Mutating a nanobody against a Knr4/Smi1-like protein

A loop glutamate, surrounded by binder side chains, is the most distinctive residue of this site on a Knr4/Smi1-like domain-containing protein from Gammaproteobacteria. The binder is a nanobody of 126 residues. All structures and binding effects described here are computed, not measured.

Target sequence: MKYKYVARVNIEDVHGIEKHFNVILPDDYKTVLPVLNRGKPSKDQLDISNRLECVVDYFINLSLVIQISKDINQENFIAVASDPFGNYYGYLKESNHISPIYFWDHEVNKFTKCSNSFSDFIKLLY

Starting nanobody: QVQLQESGGGLVQAGGSLRLSCAASGNIDDNYLMGWYRQAPGKERELVASILGIDTTRYADSVKGRFTISRDNAKNTVYLQMNSLKPEDTAVYYCAATRLQRYSGVWIPVLGEHYWGQGTQVTVSS

In silico complex, binder last:
């Protein structure tokens, strides 16, 4: 897996996200941020249970995560990747769990689980 | 505001073809995600195909290779060419439009700018 256009990680953005959402981001995501923040993956396709040939466009620049949550009116959603159609992949904050990755389809306002973790999400890309 | 009007539905024998049209009121530019959805009796509405701009497309797996979405911005119209039709393709087909905005390298859906047509019936007989 190769990533293009990777942006520098600012640790203050990580802390800001954790404070804003009142969560601790999973370690498998945080440890790879220097490699993929804002990056475009060379393997960019995945299948989810109700949608084949989904696409990842860019991983989300940490500096935008809070603003994206506000702009899409999804206060409990922590975007980690985008597609080219205005949809997002990310964590959905619930009372006890922040490890599964969900796909948010903006056209029908529906969340679909993609994987049990960010590391597993990356392994789905082909 | 955008109003969408579908046409081109009808009764066709299995193996046949139909071309659906969706005429939009107002100027739909490259920032509008246009799509076709379908709903069979007793089932949820599902994505058939969508197009952003003139060449960024996606298709449901069940129609890939048989259906083609296209867009003519000069005519403010989106098309769905439906070939090799099967009885399973019988449904009401809806045109949809969502205004997107470009923001720091990602597409953000504009809240409240999501439009549906009234639908057109496609019936495929065996």
């Amino acid at each position: 897996m190769k990533y293009k256009y990777v942006a520098r990680v600012n640790i203050e953005d990580v802390h800001g996200i954790e404070k804003h959402f009142n969560v601790i981001l999973p370690d498998d995501y945080k440890t790879v941020l220097p490699v993929l923040n804002r990056g475009k993956p060379s393997k960019d396709q995945l299948d989810i249970s109700n949608r084949l040939e989904c696409v990842v466009d860019y991983f989300i620049n940490l500096s935008l995560v809070i603003q994206i949550s506000k702009d899409i009116n999804q206060e409990n959603f922590i975007a980690v990747a985008s597609d080219p159609f205005g949809n997002y992949y990310g964590y959905l904050k619930e009372s006890n769990h922040i490890s599964p990755i969900y796909f948010w389809d903006h056209e029908v306002n529906k969340f679909t689980k993609c994987s049990n973790s960010f590391s597993d999400f990356i392994k789905l890309l082909y | 505001q955008v109003q969408l009007q579908e046409s081109g539905g009808g009764l066709v024998q299995a193996g046949g073809s139909l071309r659906l049209s969706c005429a939009a009121s107002g100027n739909i530019d490259d920032n509008y995600l246009m799509g076709w959805y379908r709903q069979a009796p007793g089932k949820e509405r599902e994505l058939v195909a969508s197009i952003l701009g003139i060449d960024t497309t996606r298709y449901a797996d069940s129609v890939k290779g048989r259906f083609t979405i296209s867009r003519d911005n000069a005519k403010n119209t989106v098309y769905l060419q439906m070939n090799s039709l099967k009885p399973e393709d019988t449904a009401v087909y809806y045109c949809a439009a969502t205004r997107l905005q470009r923001y720091s390298g990602v597409w953000i859906p504009v809240l409240g700018e999501h439009y549906w047509g009234q639908g057109t019936q496609v019936t495929v007989s065996s």

Numbering is sequential along each chain and follows no antibody scheme. The glutamate is target E107, initially met by binder L33, Y37, R58 and H114. Nearby, target F85 lies against the nanobody's first two binding loops, CDR1 and CDR2, while the long CDR3 reaches toward target L64 and I72. Each variant is made from the best design so far, called the parent, and compared with it.

(1) Once H114K is introduced into CDR3, the binder is predicted to hold the target more tightly. Histidine rests against target E107 and hydrogen-bonds to its backbone; lysine keeps only the hydrogen bond. A positive charge near the glutamate may account for the gain, although no salt bridge appears. This variant becomes the parent.

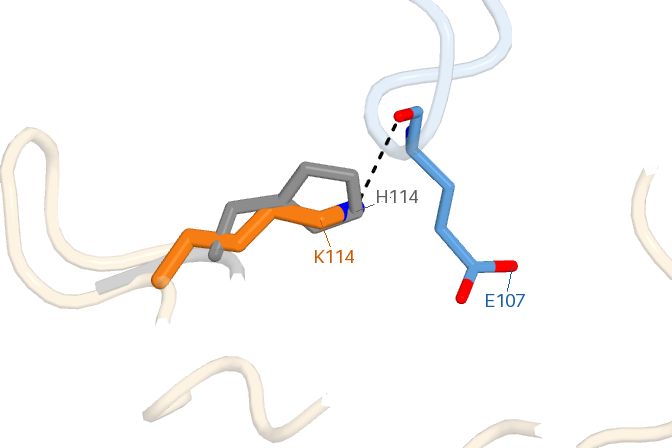
H114K beside target E107, with the old side chain gray, the new one orange and the target's residues blue. In every panel, a dashed line is a polar contact in that particular model; a bond that most other predictions lack is treated as absent in the text.

(2) For the R58M variant in CDR2, the predicted strength of binding shrinks sharply. Both side chains lie against target R51 and F85, and methionine removes a close approach of like charges with R51. However, the binder shifts on the target, and its Y37 loses a hydrogen bond to target E107. Arginine may help set the binder's orientation, and it stays.

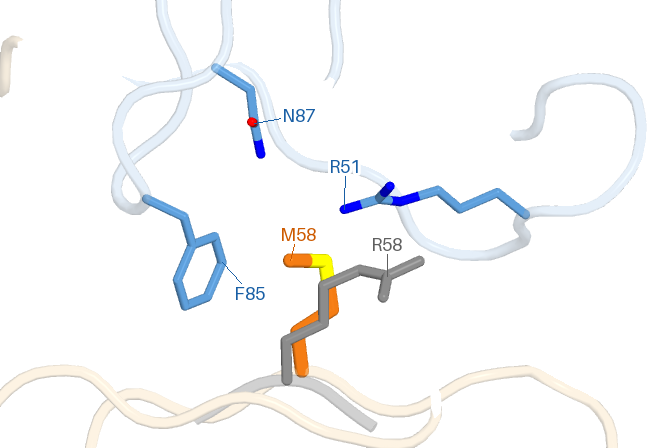
R58M with target R51, F85 and N87.

(3) Scoring L33Q in CDR1 suggests poorer predicted binding, so leucine is retained. It packs against target F85 and E107. Glutamine adds hydrogen bonds to target H106 and E107 but gives up F85. The new polar contacts apparently fail to repay the loss of hydrophobic cover on the aromatic ring.

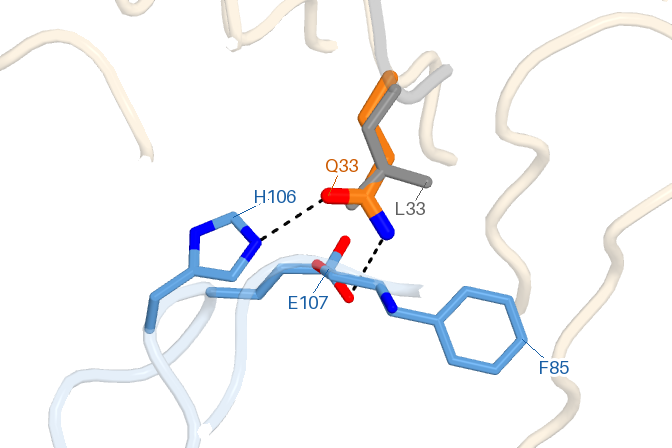
L33Q with target F85, H106 and E107.

(4) With G105P in CDR3, the modelled binder grips the target more tightly. Glycine only grazes target Y58, whereas proline sits against both R38 and Y58 and may also stiffen the loop. Elsewhere, binder L47 gains packing and S50 a hydrogen bond with target E107, while binder Y37 moves its hydrogen bond to that residue's backbone. Binder S104 leaves target L64. The new parent carries H114K and G105P.

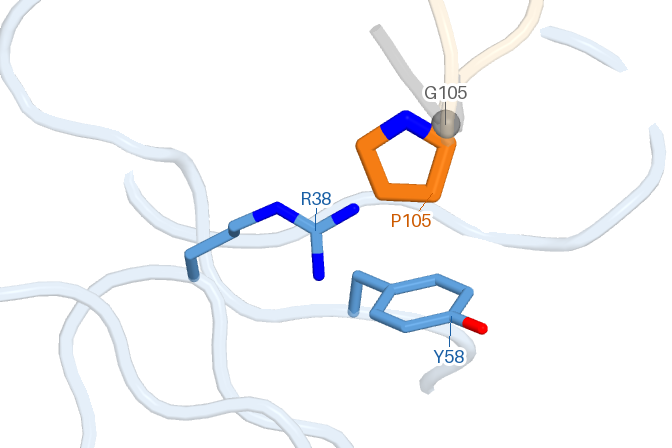
G105P with target R38 and Y58.

(5) For the T56N variant in CDR2, computed binding weakens, and the mutation is dropped. Threonine and asparagine both rest on target F85, so the contacts do not explain the difference. The more polar amide may simply be a poorer neighbour for the ring.

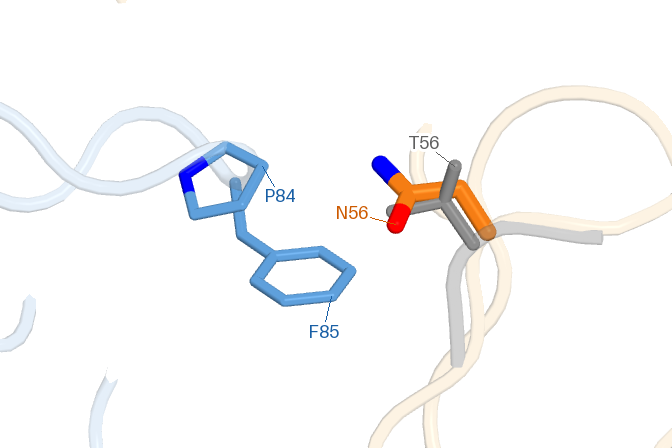
T56N with target P84 and F85.

(6) Evaluating R58N in CDR2 points to poorer predicted binding. In the present parent, arginine forms salt bridges with target D105 and E107 and lies along R51 and F85. Asparagine keeps only F85. Contacts with target E107 also rearrange: binder T98 gains a hydrogen bond and K114 a salt bridge, Y37 switches its bond from backbone to side chain, and L47 and S50 let go. Together with R58M, this suggests that the position needs both reach and positive charge. The parent stands.

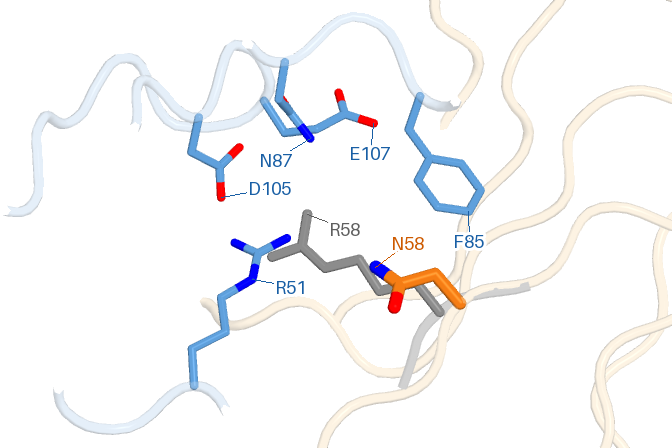
R58N with target R51, F85, N87, D105 and E107.

(7) Once Y103W is made in CDR3, the nanobody is expected to bind about as before. Tyrosine only brushes target L64, Q67 and D71, and tryptophan makes similarly faint contact with L64 and D71. The larger ring seems to find nothing more to hold, and it is not carried forward.

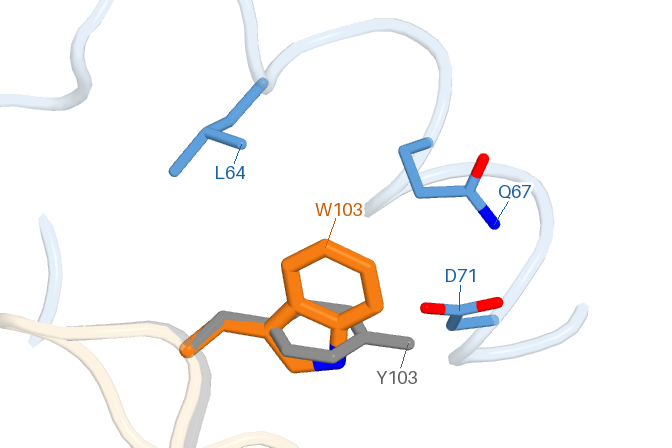
Y103W with target L64, Q67 and D71.

(8) For the I108Y variant in CDR3, predicted affinity falls steeply. Isoleucine lies against target D71; tyrosine keeps that contact and adds target Y88. The contacts alone do not account for the loss, though a bulky ring may fit badly where a compact, branched side chain sits. Isoleucine remains.

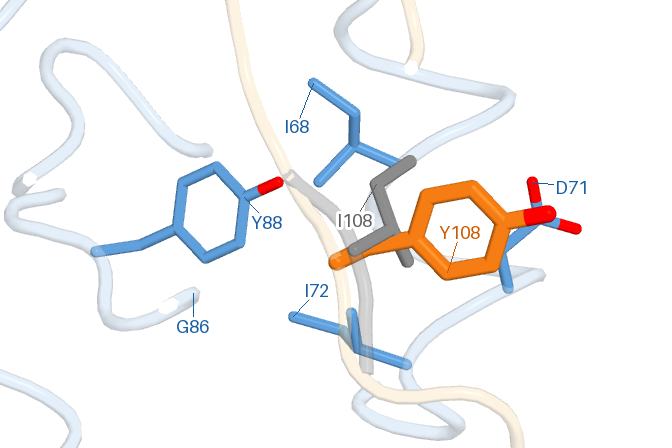
I108Y with target I68, D71, I72, G86 and Y88.

(9) Scoring T57M in CDR2 suggests essentially unchanged binding in the model. Either residue makes only glancing contact with target F85, so this side chain probably contributes little to the interface. The parent keeps threonine.

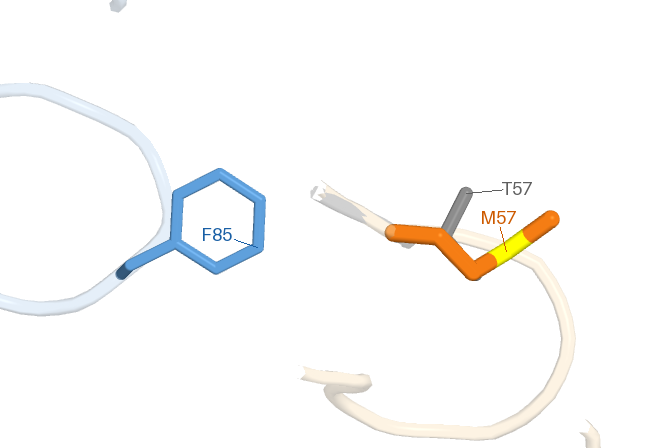
T57M with target F85.

(10) With P105A in CDR3, the binder is predicted to hold the target far more loosely. Alanine still meets target Y58 but loses R38, and binder S50 no longer hydrogen-bonds to target E107. Glycine and alanine both fare worse than proline, which implies that the ring matters, through its packing, its restraint on the backbone or both. Proline is kept.

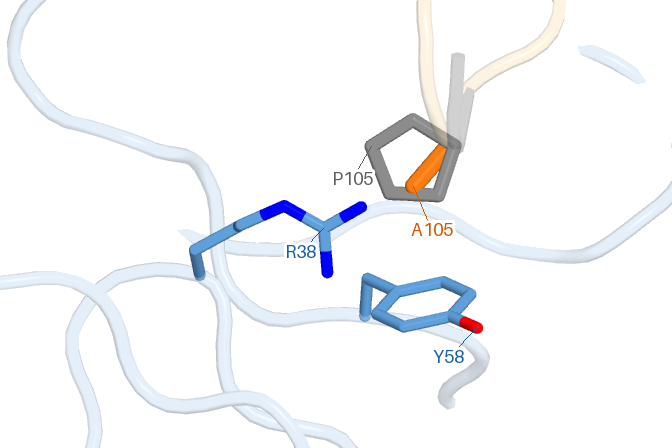
P105A with target R38 and Y58.

(11) For the S50A variant in CDR2, the computed strength of binding declines. Removing the hydroxyl removes a hydrogen bond to target E107, and alanine finds no lasting contact. Binder Y37 loses its bond to the E107 backbone, L47 its packing on that glutamate, and K64 its bond to the backbone of target L52. New packing between binder K114 and target E107 seems insufficient to compensate. Serine stays.

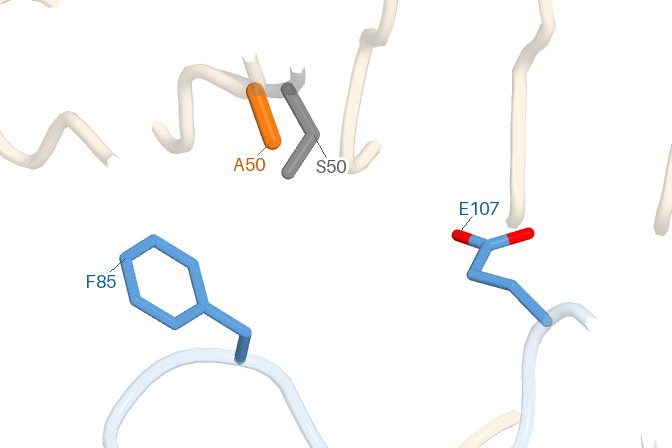
S50A with target F85 and E107.

(12) Assessing P109F in CDR3 indicates much poorer predicted binding, and the parent is unchanged. Proline nestles among target I72, G86, W104 and H106. The variant cannot be placed reliably on the target, so its contacts are unknown. A reasonable inference is that phenylalanine overfills this hollow or alters the loop's shape.

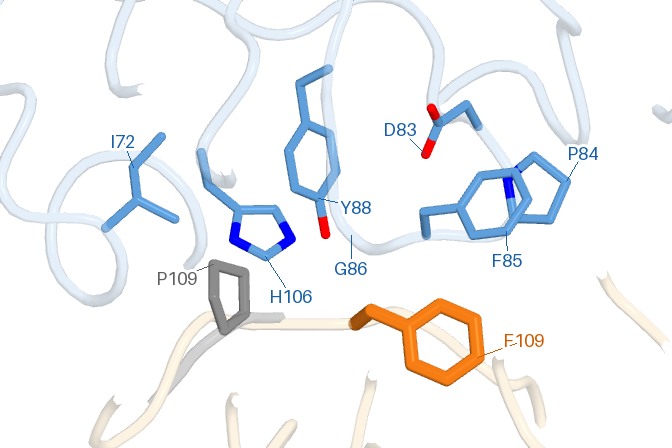
P109F laid onto the parent's pose, with target residues including I72, G86, Y88 and H106.

(13) Once W107R is placed in CDR3, the modelled binder attaches more loosely. The backbone hydrogen bond to target Y88 survives, so the local contact does not explain the result. Farther away, binder L33 and L47 lose their packing on target E107, and binder Y37 trades its bond to the E107 backbone for contacts with target D105 and V108. Binder R58 also picks up target C54. The disturbance around the glutamate may be the cost, and tryptophan is retained.

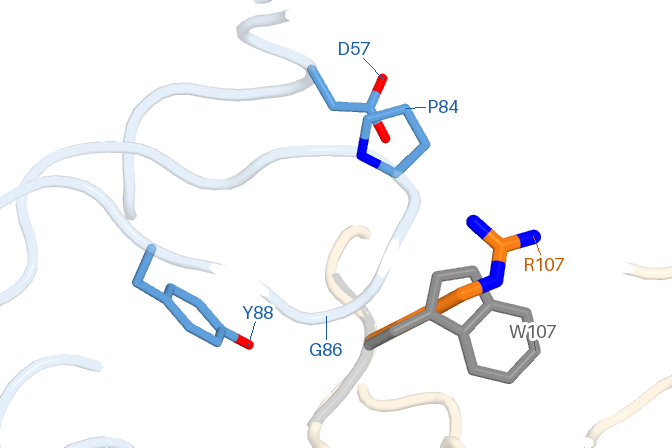
W107R with target D57, P84, G86 and Y88.

(14) For the L100P variant in CDR3, expected binding drops greatly. Leucine hardly reaches target F85 and H106, yet the variant has no dependable binding pose. Proline restricts the backbone and lacks an amide hydrogen, so it may distort the loop here. The mutation is discarded.

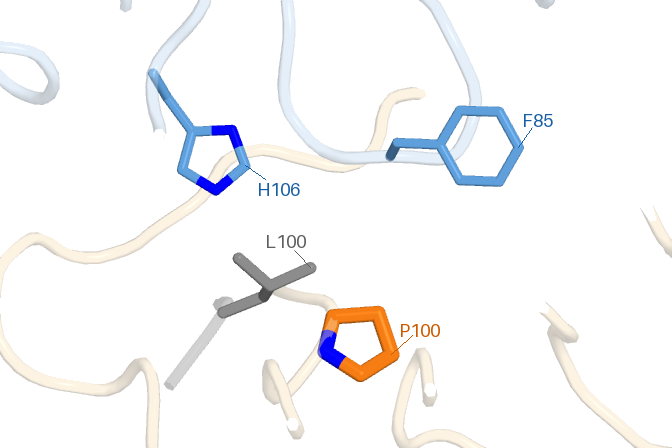
L100P with target F85 and H106.

(15) Scoring S50W in CDR2 suggests weaker predicted binding. Tryptophan replaces serine's hydrogen bond to target E107 with packing on F85, N87 and E107. Binder R58 gains bonds to the target backbone at L52 and E53, and binder T98 gains one to E107. However, binder L33 and L47 lose their packing on the glutamate, and Y37 its bond to that residue's backbone. Since alanine also does worse, a small hydrogen-bond donor appears to suit this position. Serine is kept.

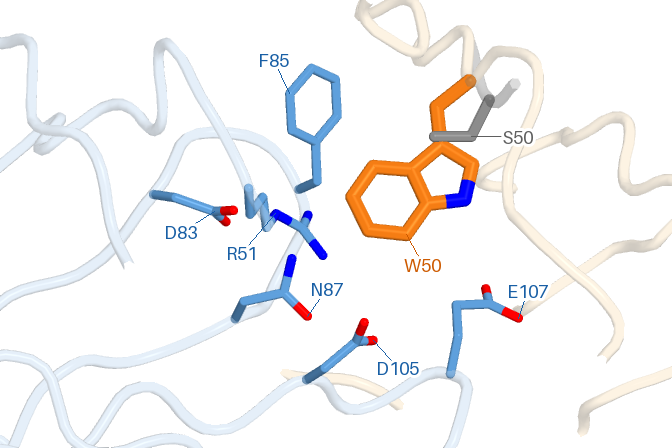
S50W with target R51, D83, F85, N87, D105 and E107.

The best design overall carries G105P and H114K. It is predicted to bind far better than the starting nanobody, and its interface is modelled with confidence.

Final nanobody: QVQLQESGGGLVQAGGSLRLSCAASGNIDDNYLMGWYRQAPGKERELVASILGIDTTRYADSVKGRFTISRDNAKNTVYLQMNSLKPEDTAVYYCAATRLQRYSPVWIPVLGEKYWGQGTQVTVSS

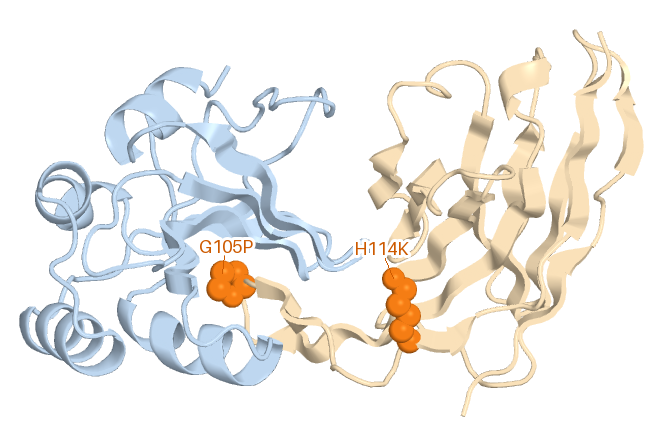
The final complex, with the target pale blue, the binder pale orange and the side chains of G105P and H114K as orange spheres.

The predictions favor a binder that encloses target E107 and covers neighbouring F85. On the binder, this means hydrophobic leucine at 33, a small hydroxyl at 50, threonine at 56 and a long, positive arginine at 58 that reaches target D105 and E107. Lysine is preferred to histidine at 114. The binder's framework contributes too: Y37 and L47 meet the glutamate, E44 and K64 pair with target K110 and E53, and D61 holds target L52.

In CDR3, the predictions favor proline at 105 against target R38 and Y58, tryptophan at 107, compact isoleucine at 108 and proline at 109 in the hollow beside target W104. They disfavor aromatic bulk at binder positions 50, 108 and 109, polar amides beside target F85, and proline at binder position 100. Larger side chains at the lightly engaged positions 57 and 103 bring no evident gain. Extra contacts alone are a poor guide, especially when they displace those already made with target E107 and F85.